# A minibinder against the response regulator PleD

A tyrosine, set beside an asparagine in a surface loop, marked the middle of the site on response regulator PleD from Paeniclostridium sordellii. Around it lay a helical face rich in tyrosines and another bearing isoleucines and charged residues. The binder was a 63-residue protein of three helices.

Target sequence: MTNLYNRKYLDYYMKKNKKHIVNNNISVILTDIDYFKNYNDSYGHIKGDKVIKEVANSIIENIKNYGIAIRYGGEEIVIVLPNTNIDEAKIIANKIQSSISEKNIEHKHSNVSDKLTISMGVYSKVYLYNDNIYSIIDNADKALYKAKSNGKNRYEIH

Starting binder: NLLPGETEDERVLRPHLNPDAMTEDRLRNSIFVAEMRVARGDPEAAEDLRRLRDALARKLAAQ

The predicted pose of the binder on its target:
């Protein structure tokens, strides 16, 4: 089990903080573990769950009080960073990438590296009163798709 | 510019690293997250919350 919040909590978080989010920069980072199906197939589901937990812990340690991390899919984690511009988000994305790289998790069945890697998509905008966080996440997903298409083990910006 | 011993990345992240460099909106959002962390039993959250609340109080007093 990870220390991540779920989608219901994302709705609660956005609702409770809307006053301080609206008219400020917001950044979203959507992450996905590279070749995670291959990882589970090779190392087993128990080790796969451990890897998700380690990735989640790396994310939580690097975002602290600046936002929240949501388990968005099986291995997808969305990071919501209110009051955070694109330059700040890029540094945070780099710190997360470095943190996971430093864990040195073996992945002999990845086509990117002999270590576990993640791909990330970053999107930032000024959050307007009528904006929907899920639309912003959809734009981060476009960047994540680009990161995967460009070779994985990287972040991209949309 | 850079503070003594500060990297460029630290300068850009100063509003995330130093509560006194935060805007009021960022402080209030960060306090909310720290409160959630306290409610979940995060052992570091209480000190974070204290520091954020103190910074908010200083910012409000300066207005």
């Amino acid at each position: 089990m990870t220390n991540l919040y779920n989608r219901k909590y994302l709705d609660y978080y956005m609702k409770k903080n809307k006053k301080h989010i609206v008219n400020n920069n917001i950044s979203v980072i959507l992450t996905d573990i590279d070749y995670f199906k291959n990882y589970n197939d090779s190392y087993g589901h128990i080790k796969g769950d451990k890897v998700i937990k380690e990735v989640a812990n790396s994310i939580i340690e690097n975002i602290k009080n600046y936002g929240i991390a949501i388990r968005y899919g099986g291995e997808e984690i969305v990071i919501v960073l209110p009051n955070t511009n694109i330059d700040e988000a890029k540094i945070i994305a780099n710190k997360i990438q470095s943190s996971i790289s430093e864990k040195n998790i073996e992945h002999k069945h990845s086509n990117v590296s002999d270590k576990l890697t993640i791909s990330m998509g970053v999107y930032s905008k000024v959050y307007l009163y009528n904006d929907n966080i899920y639309s912003i996440i959809d734009n981060a997903d476009k960047a994540l798709y680009k990161a995967k298409s460009n070779g994985k083990n990287r972040y991209e910006i949309h | 510019n850079l503070l003594p011993g500060e990297t460029e990345d630290e300068r850009v992240l100063r509003p995330h690293l130093n509560p006194d460099a935060m805007t009021e909106d960022r402080l209030r959002n960060s306090i909310f997250v720290a409160e959630m962390r306290v409610a979940r039993g995060d052992p570091e959250a209480a000190e974070d919350l204290r520091r954020l609340r103190d910074a908010l109080a200083r910012k409000l007093a300066a207005q």

All structures and binding effects described here were inferred by computation, and none was observed. Each candidate carried mutations in the binder and was compared with the parent, the best design up to that point.

At the outset, the binder's first helix lay against target Tyr66, Glu88 and Ile91. Its second ran from target His20 and Asn83 past Tyr13 to Tyr5, and its third touched target Asn65.

1. With Leu3Pro/Arg26Gln/Arg28Tyr/Leu49Ala, the binder was predicted to rank far below the parent. No reliable pose emerged. Binder Arg26 had formed a salt bridge with target Glu88, which glutamine could not reproduce, and Arg28 had rested on target His20. Binder Leu3 and Leu49 had no steady target contacts, so their replacement may have affected the fold. No single cause could be assigned.

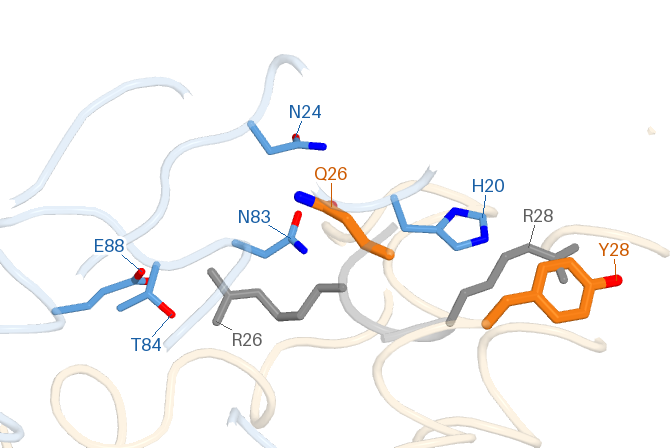
Arg26Gln/Arg28Tyr laid onto the parent's pose near target His20, Asn83 and Glu88, with old side chains gray, new ones orange and target residues blue. These views use one predicted model apiece and draw its polar contacts as dashes; the discussion ignores those that don't recur across predictions.

2. Per the model, Leu13Tyr/Pro15Ala moved binding neither up nor down. The new tyrosine kept the leucine's packing on target Ile91, Ile92 and Lys95, gave up Glu88, and hydrogen-bonded to the backbone of Asn62. The alanine lost the proline's faint contact with target Glu88, while binder Leu17 and Met22 gained contact with target Tyr66. Gains and losses apparently balanced, and the parent was retained.

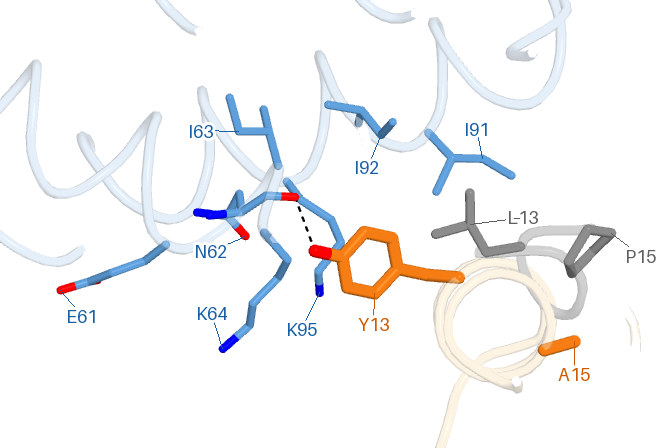
Leu13Tyr/Pro15Ala with target Asn62, Ile91, Ile92 and Lys95.

3. Ala34Arg amounted to a large downgrade in predicted binding. The alanine, on the second helix, had only grazed target Asn65, and with arginine the complex could not be placed with confidence. A long, charged side chain probably had no room so close to the target loop.

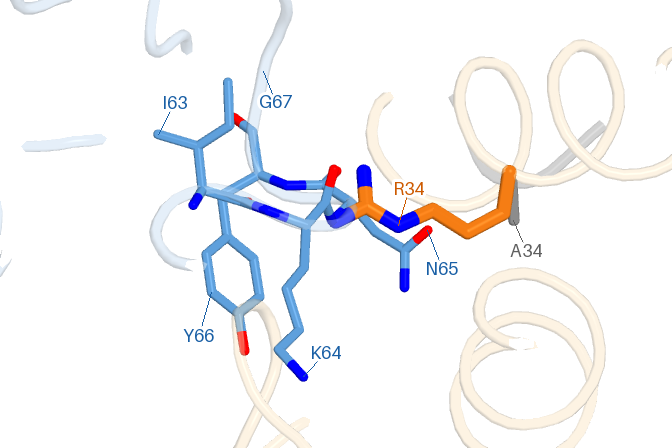
Ala34Arg laid onto the parent's pose beside target Lys64, Asn65 and Tyr66.

4. With His16Leu/Arg28Tyr, the binder likely ranked above the parent. The leucine still packed on target Tyr66 and Glu88, without the histidine's hydrogen bonds to Tyr66 and Thr84. The tyrosine, like the arginine before it, lay on target His20. Leucine may have been cheaper to bury against an aromatic ring, and tyrosine may have suited the positive lysines near target His20 better, but the effects were not separated. This candidate became the parent.

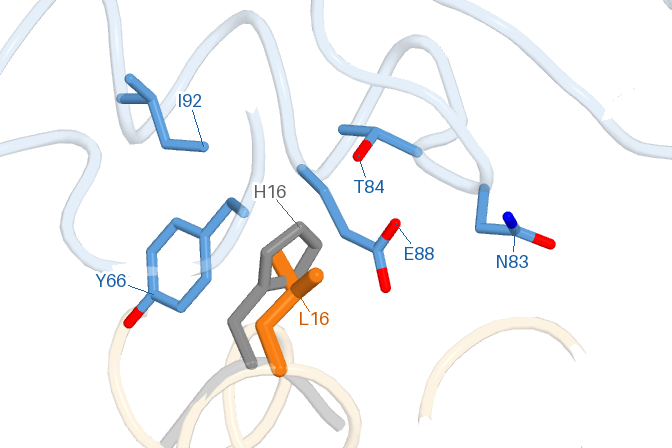
His16Leu with target Tyr66, Thr84, Glu88 and Ile92.

5. After Asn29Ile, modelled binding moved upward. The asparagine, on the second helix, had hydrogen-bonded to target Tyr13 and touched Pro82. Isoleucine surrendered that bond but packed on target Asn17, His20 and Pro82. Nearby, binder Arg26 gained a backbone hydrogen bond to target Asn83, while binder Met36 left target Tyr13. Filling this recess with a branched hydrocarbon appeared to be worth more than the polar contact, and the mutation was carried forward.

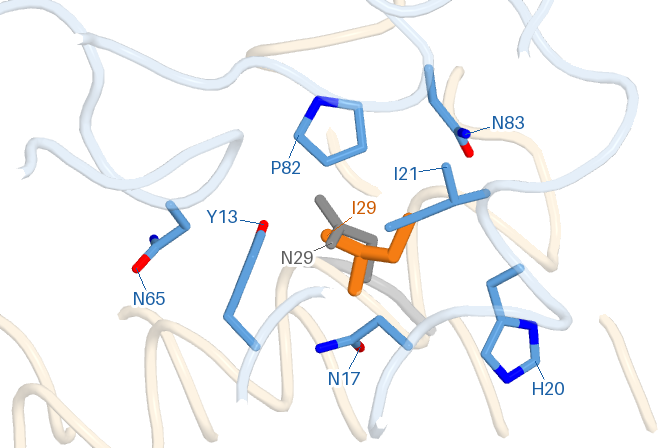
Asn29Ile among target Tyr13, Asn17, His20 and Pro82.

6. Leu17Val/Asp25Leu/Tyr28Lys/Asp48Lys represented a severe downgrade to computed binding, and yielded no trustworthy pose. In the parent, binder Asp25 had hydrogen-bonded to target His20 and Asn24, and binder Asp48 to target Asn65. Neither replacement could accept such bonds. The side chains packing on target Tyr66 and His20 were changed as well, so the cause remained unresolved.

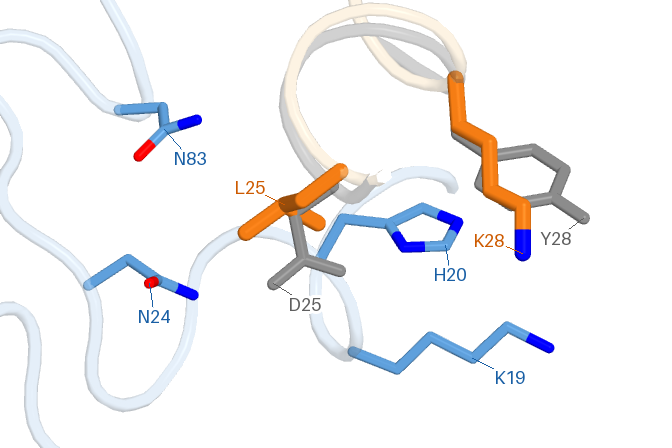
Asp25Leu/Tyr28Lys near target Lys19, His20 and Asn24.

7. With Asp9Glu/Pro15Lys/Arg26Lys/Phe32Lys, the binder was expected to rank well below the parent. Binder Phe32 had packed across target Tyr12, Tyr13, Lys16 and Asn17. Its replacement kept only Lys16, bringing like charges together, which was the most plausible cause of the decline. Binder Lys26 also lost the arginine's contact with target Tyr66, whereas binder Glu9 still reached target Ile91.

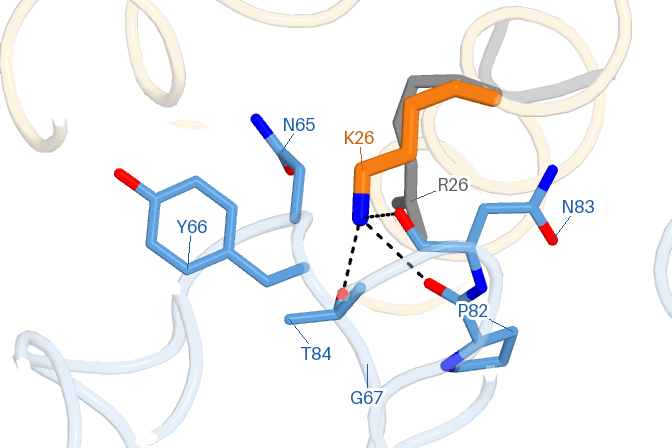
Arg26Lys with target Tyr66, Pro82, Asn83 and Thr84.

8. Per the model, Leu13Tyr/Asp25Ser/Ser30Gln/Met36Leu lowered binding. Binder Ser25 lacked the aspartate's hydrogen bonds to target His20 and Asn24, and binder Gln30 lacked the serine's bond to the backbone of target Asn65. The tyrosine now touched only target Lys95, although binder Leu36 added target Tyr5 to its contact with Tyr9. Since Leu13Tyr had been tolerated in candidate 2, the lost polar contacts were the likelier explanation.

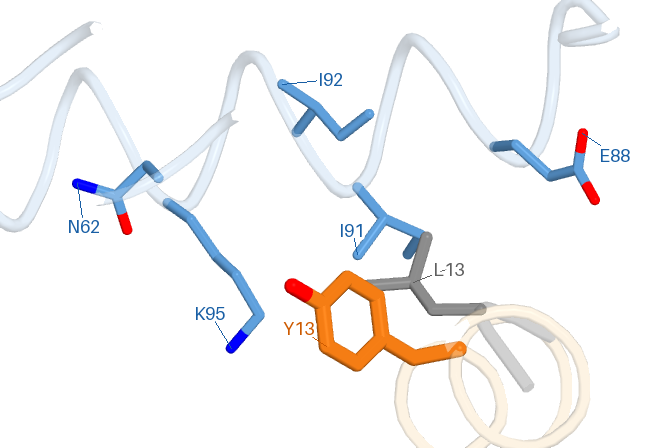
Leu13Tyr with target Glu88, Ile91 and Lys95.

9. Asp20Glu counted as a neutral mutation for predicted binding. Neither side chain at this binder loop position made steady contact with the target, and the charge was conserved. The parent stood.

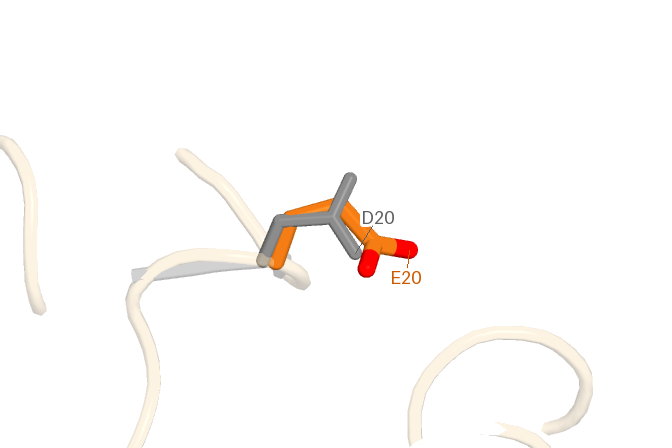
Asp20Glu, with no target residue near enough to be drawn.

10. With Val12Thr/Arg26Ile, the binder likely ranked alongside the parent. The threonine kept target Ile91 but lost Asp87 and Glu88. The isoleucine packed only on target Asn83, giving up the arginine's hydrogen bonds to the backbone of Tyr66 and Pro82. Those bonds therefore seemed dispensable, perhaps because they barely repaid the cost of burying a charge. Neither mutation was adopted at this step.

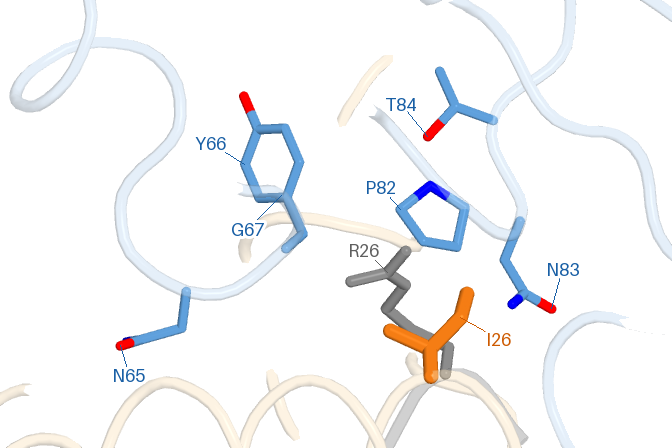
Arg26Ile with target Tyr66, Pro82 and Asn83.

11. After Pro15Ser/Leu17Phe/Arg26Ile/Met36Glu, computed binding rose. The phenylalanine extended the leucine's contact with target Tyr66 to Ile92, and the isoleucine now packed on target Tyr66, Pro82 and Asn83. Binder Met22 also settled on target Tyr66, and binder Ile29 on target Tyr13. The glutamate kept the methionine's contact with target Tyr9, while the serine made no steady contact. A fuller nonpolar enclosure of target Tyr66 was a reasonable explanation, though no mutation could be credited alone. All four passed into the new parent.

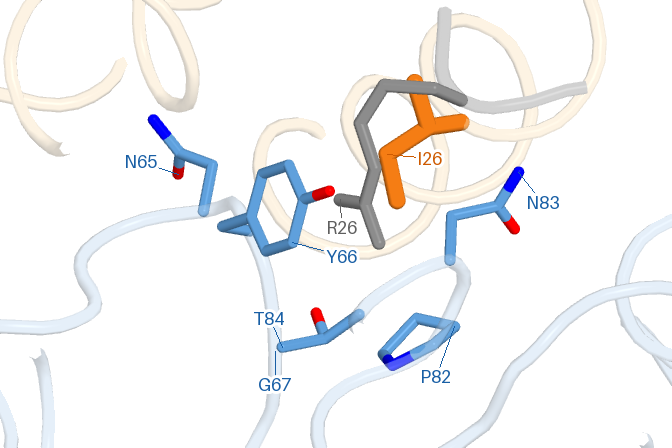
Arg26Ile beside target Tyr66, Pro82, Asn83 and Thr84.

12. Asp9Pro/Leu13Glu/Leu16Tyr/Ile26Leu was, by prediction, a major downgrade to binding. Binder Pro9 and Glu13 made no steady contacts, leaving behind target Ile91 and Lys95, and binder Leu26 lost target Pro82. Binder Tyr16 stayed on target Tyr66 and reached Thr84 and Ile92 in place of Glu88. A charge facing a nonpolar patch, together with a proline in the helix, may have loosened this end of the interface.

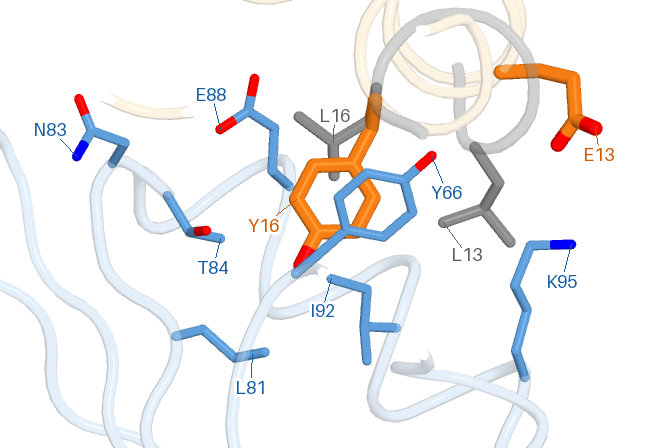
Leu16Tyr/Leu13Glu with target Tyr66, Thr84, Glu88, Ile92 and Lys95.

13. With Glu36Thr/Arg37Met, the binder was predicted to fall far below the parent. The threonine still packed on target Tyr9, but the methionine lost the arginine's hydrogen bond to target Asn65 and hardly touched it. Binder Asp48 and Leu52 lost their contacts with that asparagine too. The arginine may thus have organized a network that held the third helix against the target loop.

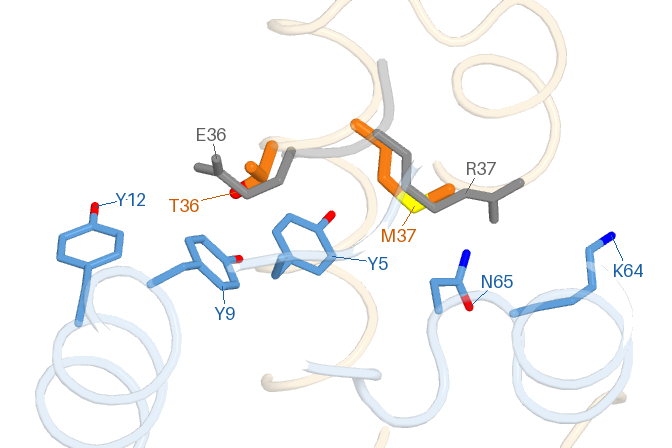
Glu36Thr/Arg37Met with target Tyr5, Tyr9 and Asn65.

14. Per the model, Asp9Leu/Asp25Asn sent binding sharply downward, and no dependable pose was found. Binder Asp9 had packed on target Ile91, a contact that leucine might have been expected to suit. Asparagine preserved the shape of binder Asp25 but removed its charge and turned an acceptor into a donor. This may have disrupted the bonds to target His20 and Asn24, although an effect at binder position 9 could not be excluded.

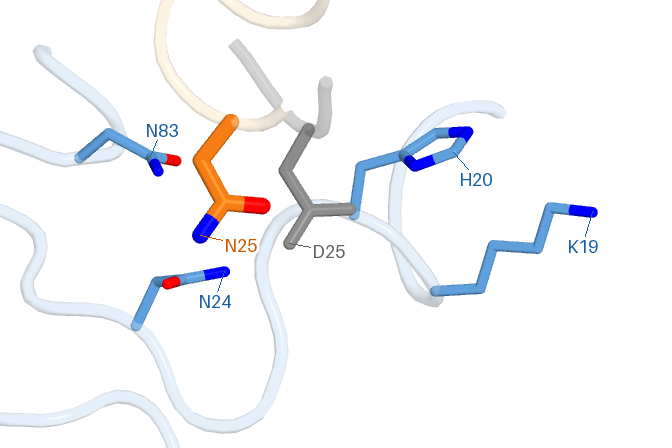
Asp25Asn laid onto the parent's pose near target Lys19, His20 and Asn24.

15. Glu36Val was a neutral exchange for modelled binding, and the parent was kept. Valine packed on target Tyr5 as well as Tyr9, without evident benefit. The glutamate's charge thus appeared unnecessary, and tolerance of a residue shaped like threonine pointed further to Arg37Met as the liability in candidate 13.

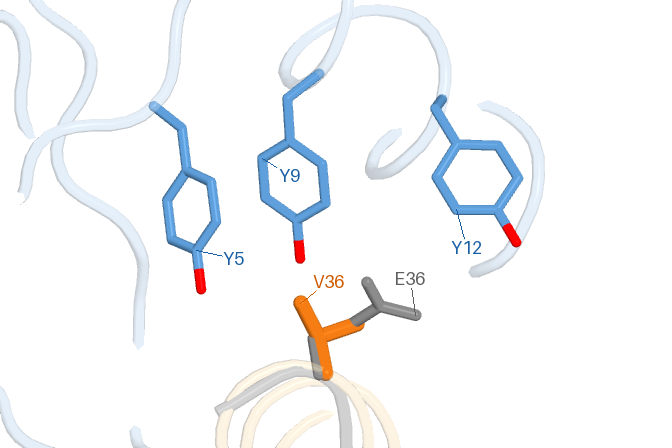
Glu36Val with target Tyr5, Tyr9 and Tyr12.

16. With Phe17Arg/Ile26Leu/Glu36Gln/Glu44Asp, the binder likely ranked below the parent. The arginine stayed on target Tyr66 but exchanged packing on Ile92 for a hydrogen bond to the backbone of Asn62. The leucine retained only target Asn83, losing Tyr66 and Pro82. The glutamine merely brushed target Tyr5 and Tyr9, and the aspartate lost a marginal contact with target Lys64. Thinner nonpolar packing around target Tyr66 probably accounted for the decline.

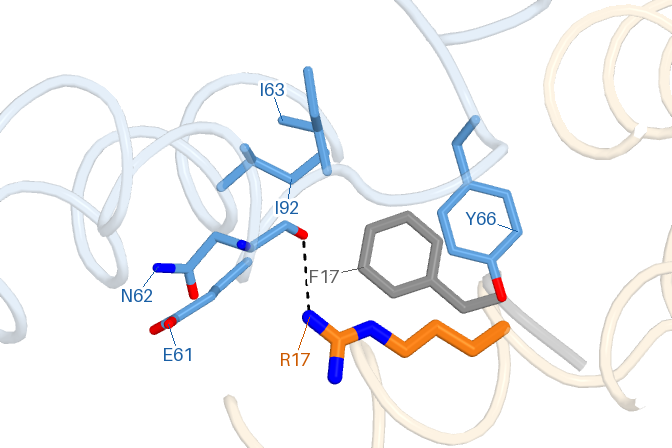
Phe17Arg with target Asn62, Tyr66 and Ile92.

17. After Ile26Gln/Ile29Asn, predicted binding moved downward. Both amides found hydrogen bonds, binder Gln26 with target Tyr66 and the Asn83 backbone, and binder Asn29 with the target His20 backbone. However, the glutamine no longer packed on target Tyr66 or Pro82, nor the asparagine on target Tyr13, Asn17 or His20. In agreement with candidate 5, polar bonds seemed a poor substitute for packing here.

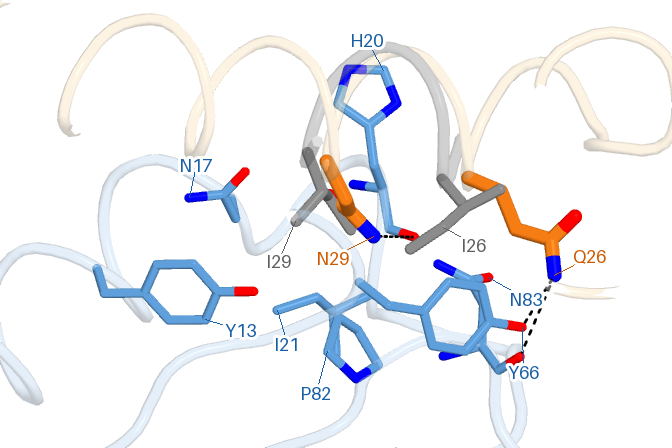
Ile26Gln/Ile29Asn with target Tyr13, Asn17, His20, Tyr66, Pro82 and Asn83.

The best design was candidate 11, which carried Pro15Ser/His16Leu/Leu17Phe/Arg26Ile/Arg28Tyr/Asn29Ile/Met36Glu relative to the start. It was predicted to bind far better than the starting design, through a confidently modelled interface.

Final binder: NLLPGETEDERVLRSLFNPDAMTEDILYISIFVAEERVARGDPEAAEDLRRLRDALARKLAAQ

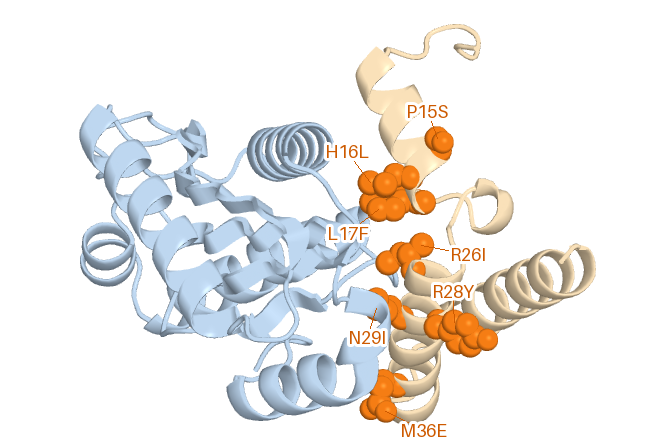
The whole final complex, with the target pale blue, the binder pale orange and the side chains that differ from the start as orange spheres.

For this target, the predictions favored a nonpolar center with particular polar anchors. Binder Leu16, Phe17 and Ile26 enclosed target Tyr66, and Leu13 covered target Ile91. Binder Ile29, the only gain traced to a single mutation, filled the space between target Tyr13, His20 and Pro82, while binder Phe32 lay against target Tyr12, Tyr13 and Lys16. The favored anchors, inferred from combined mutations, were an aspartate at binder position 25 for target His20 and Asn24, and an arginine at position 37, supported by Asp48, for target Asn65.

Binder position 34 appeared to need a small side chain, whereas positions 20 and 36 tolerated the single substitutions tried. The predictions argued against a positive charge facing target Lys16, against disturbing the polar anchors, and against trading packing near target Tyr66 and Pro82 for added hydrogen bonds.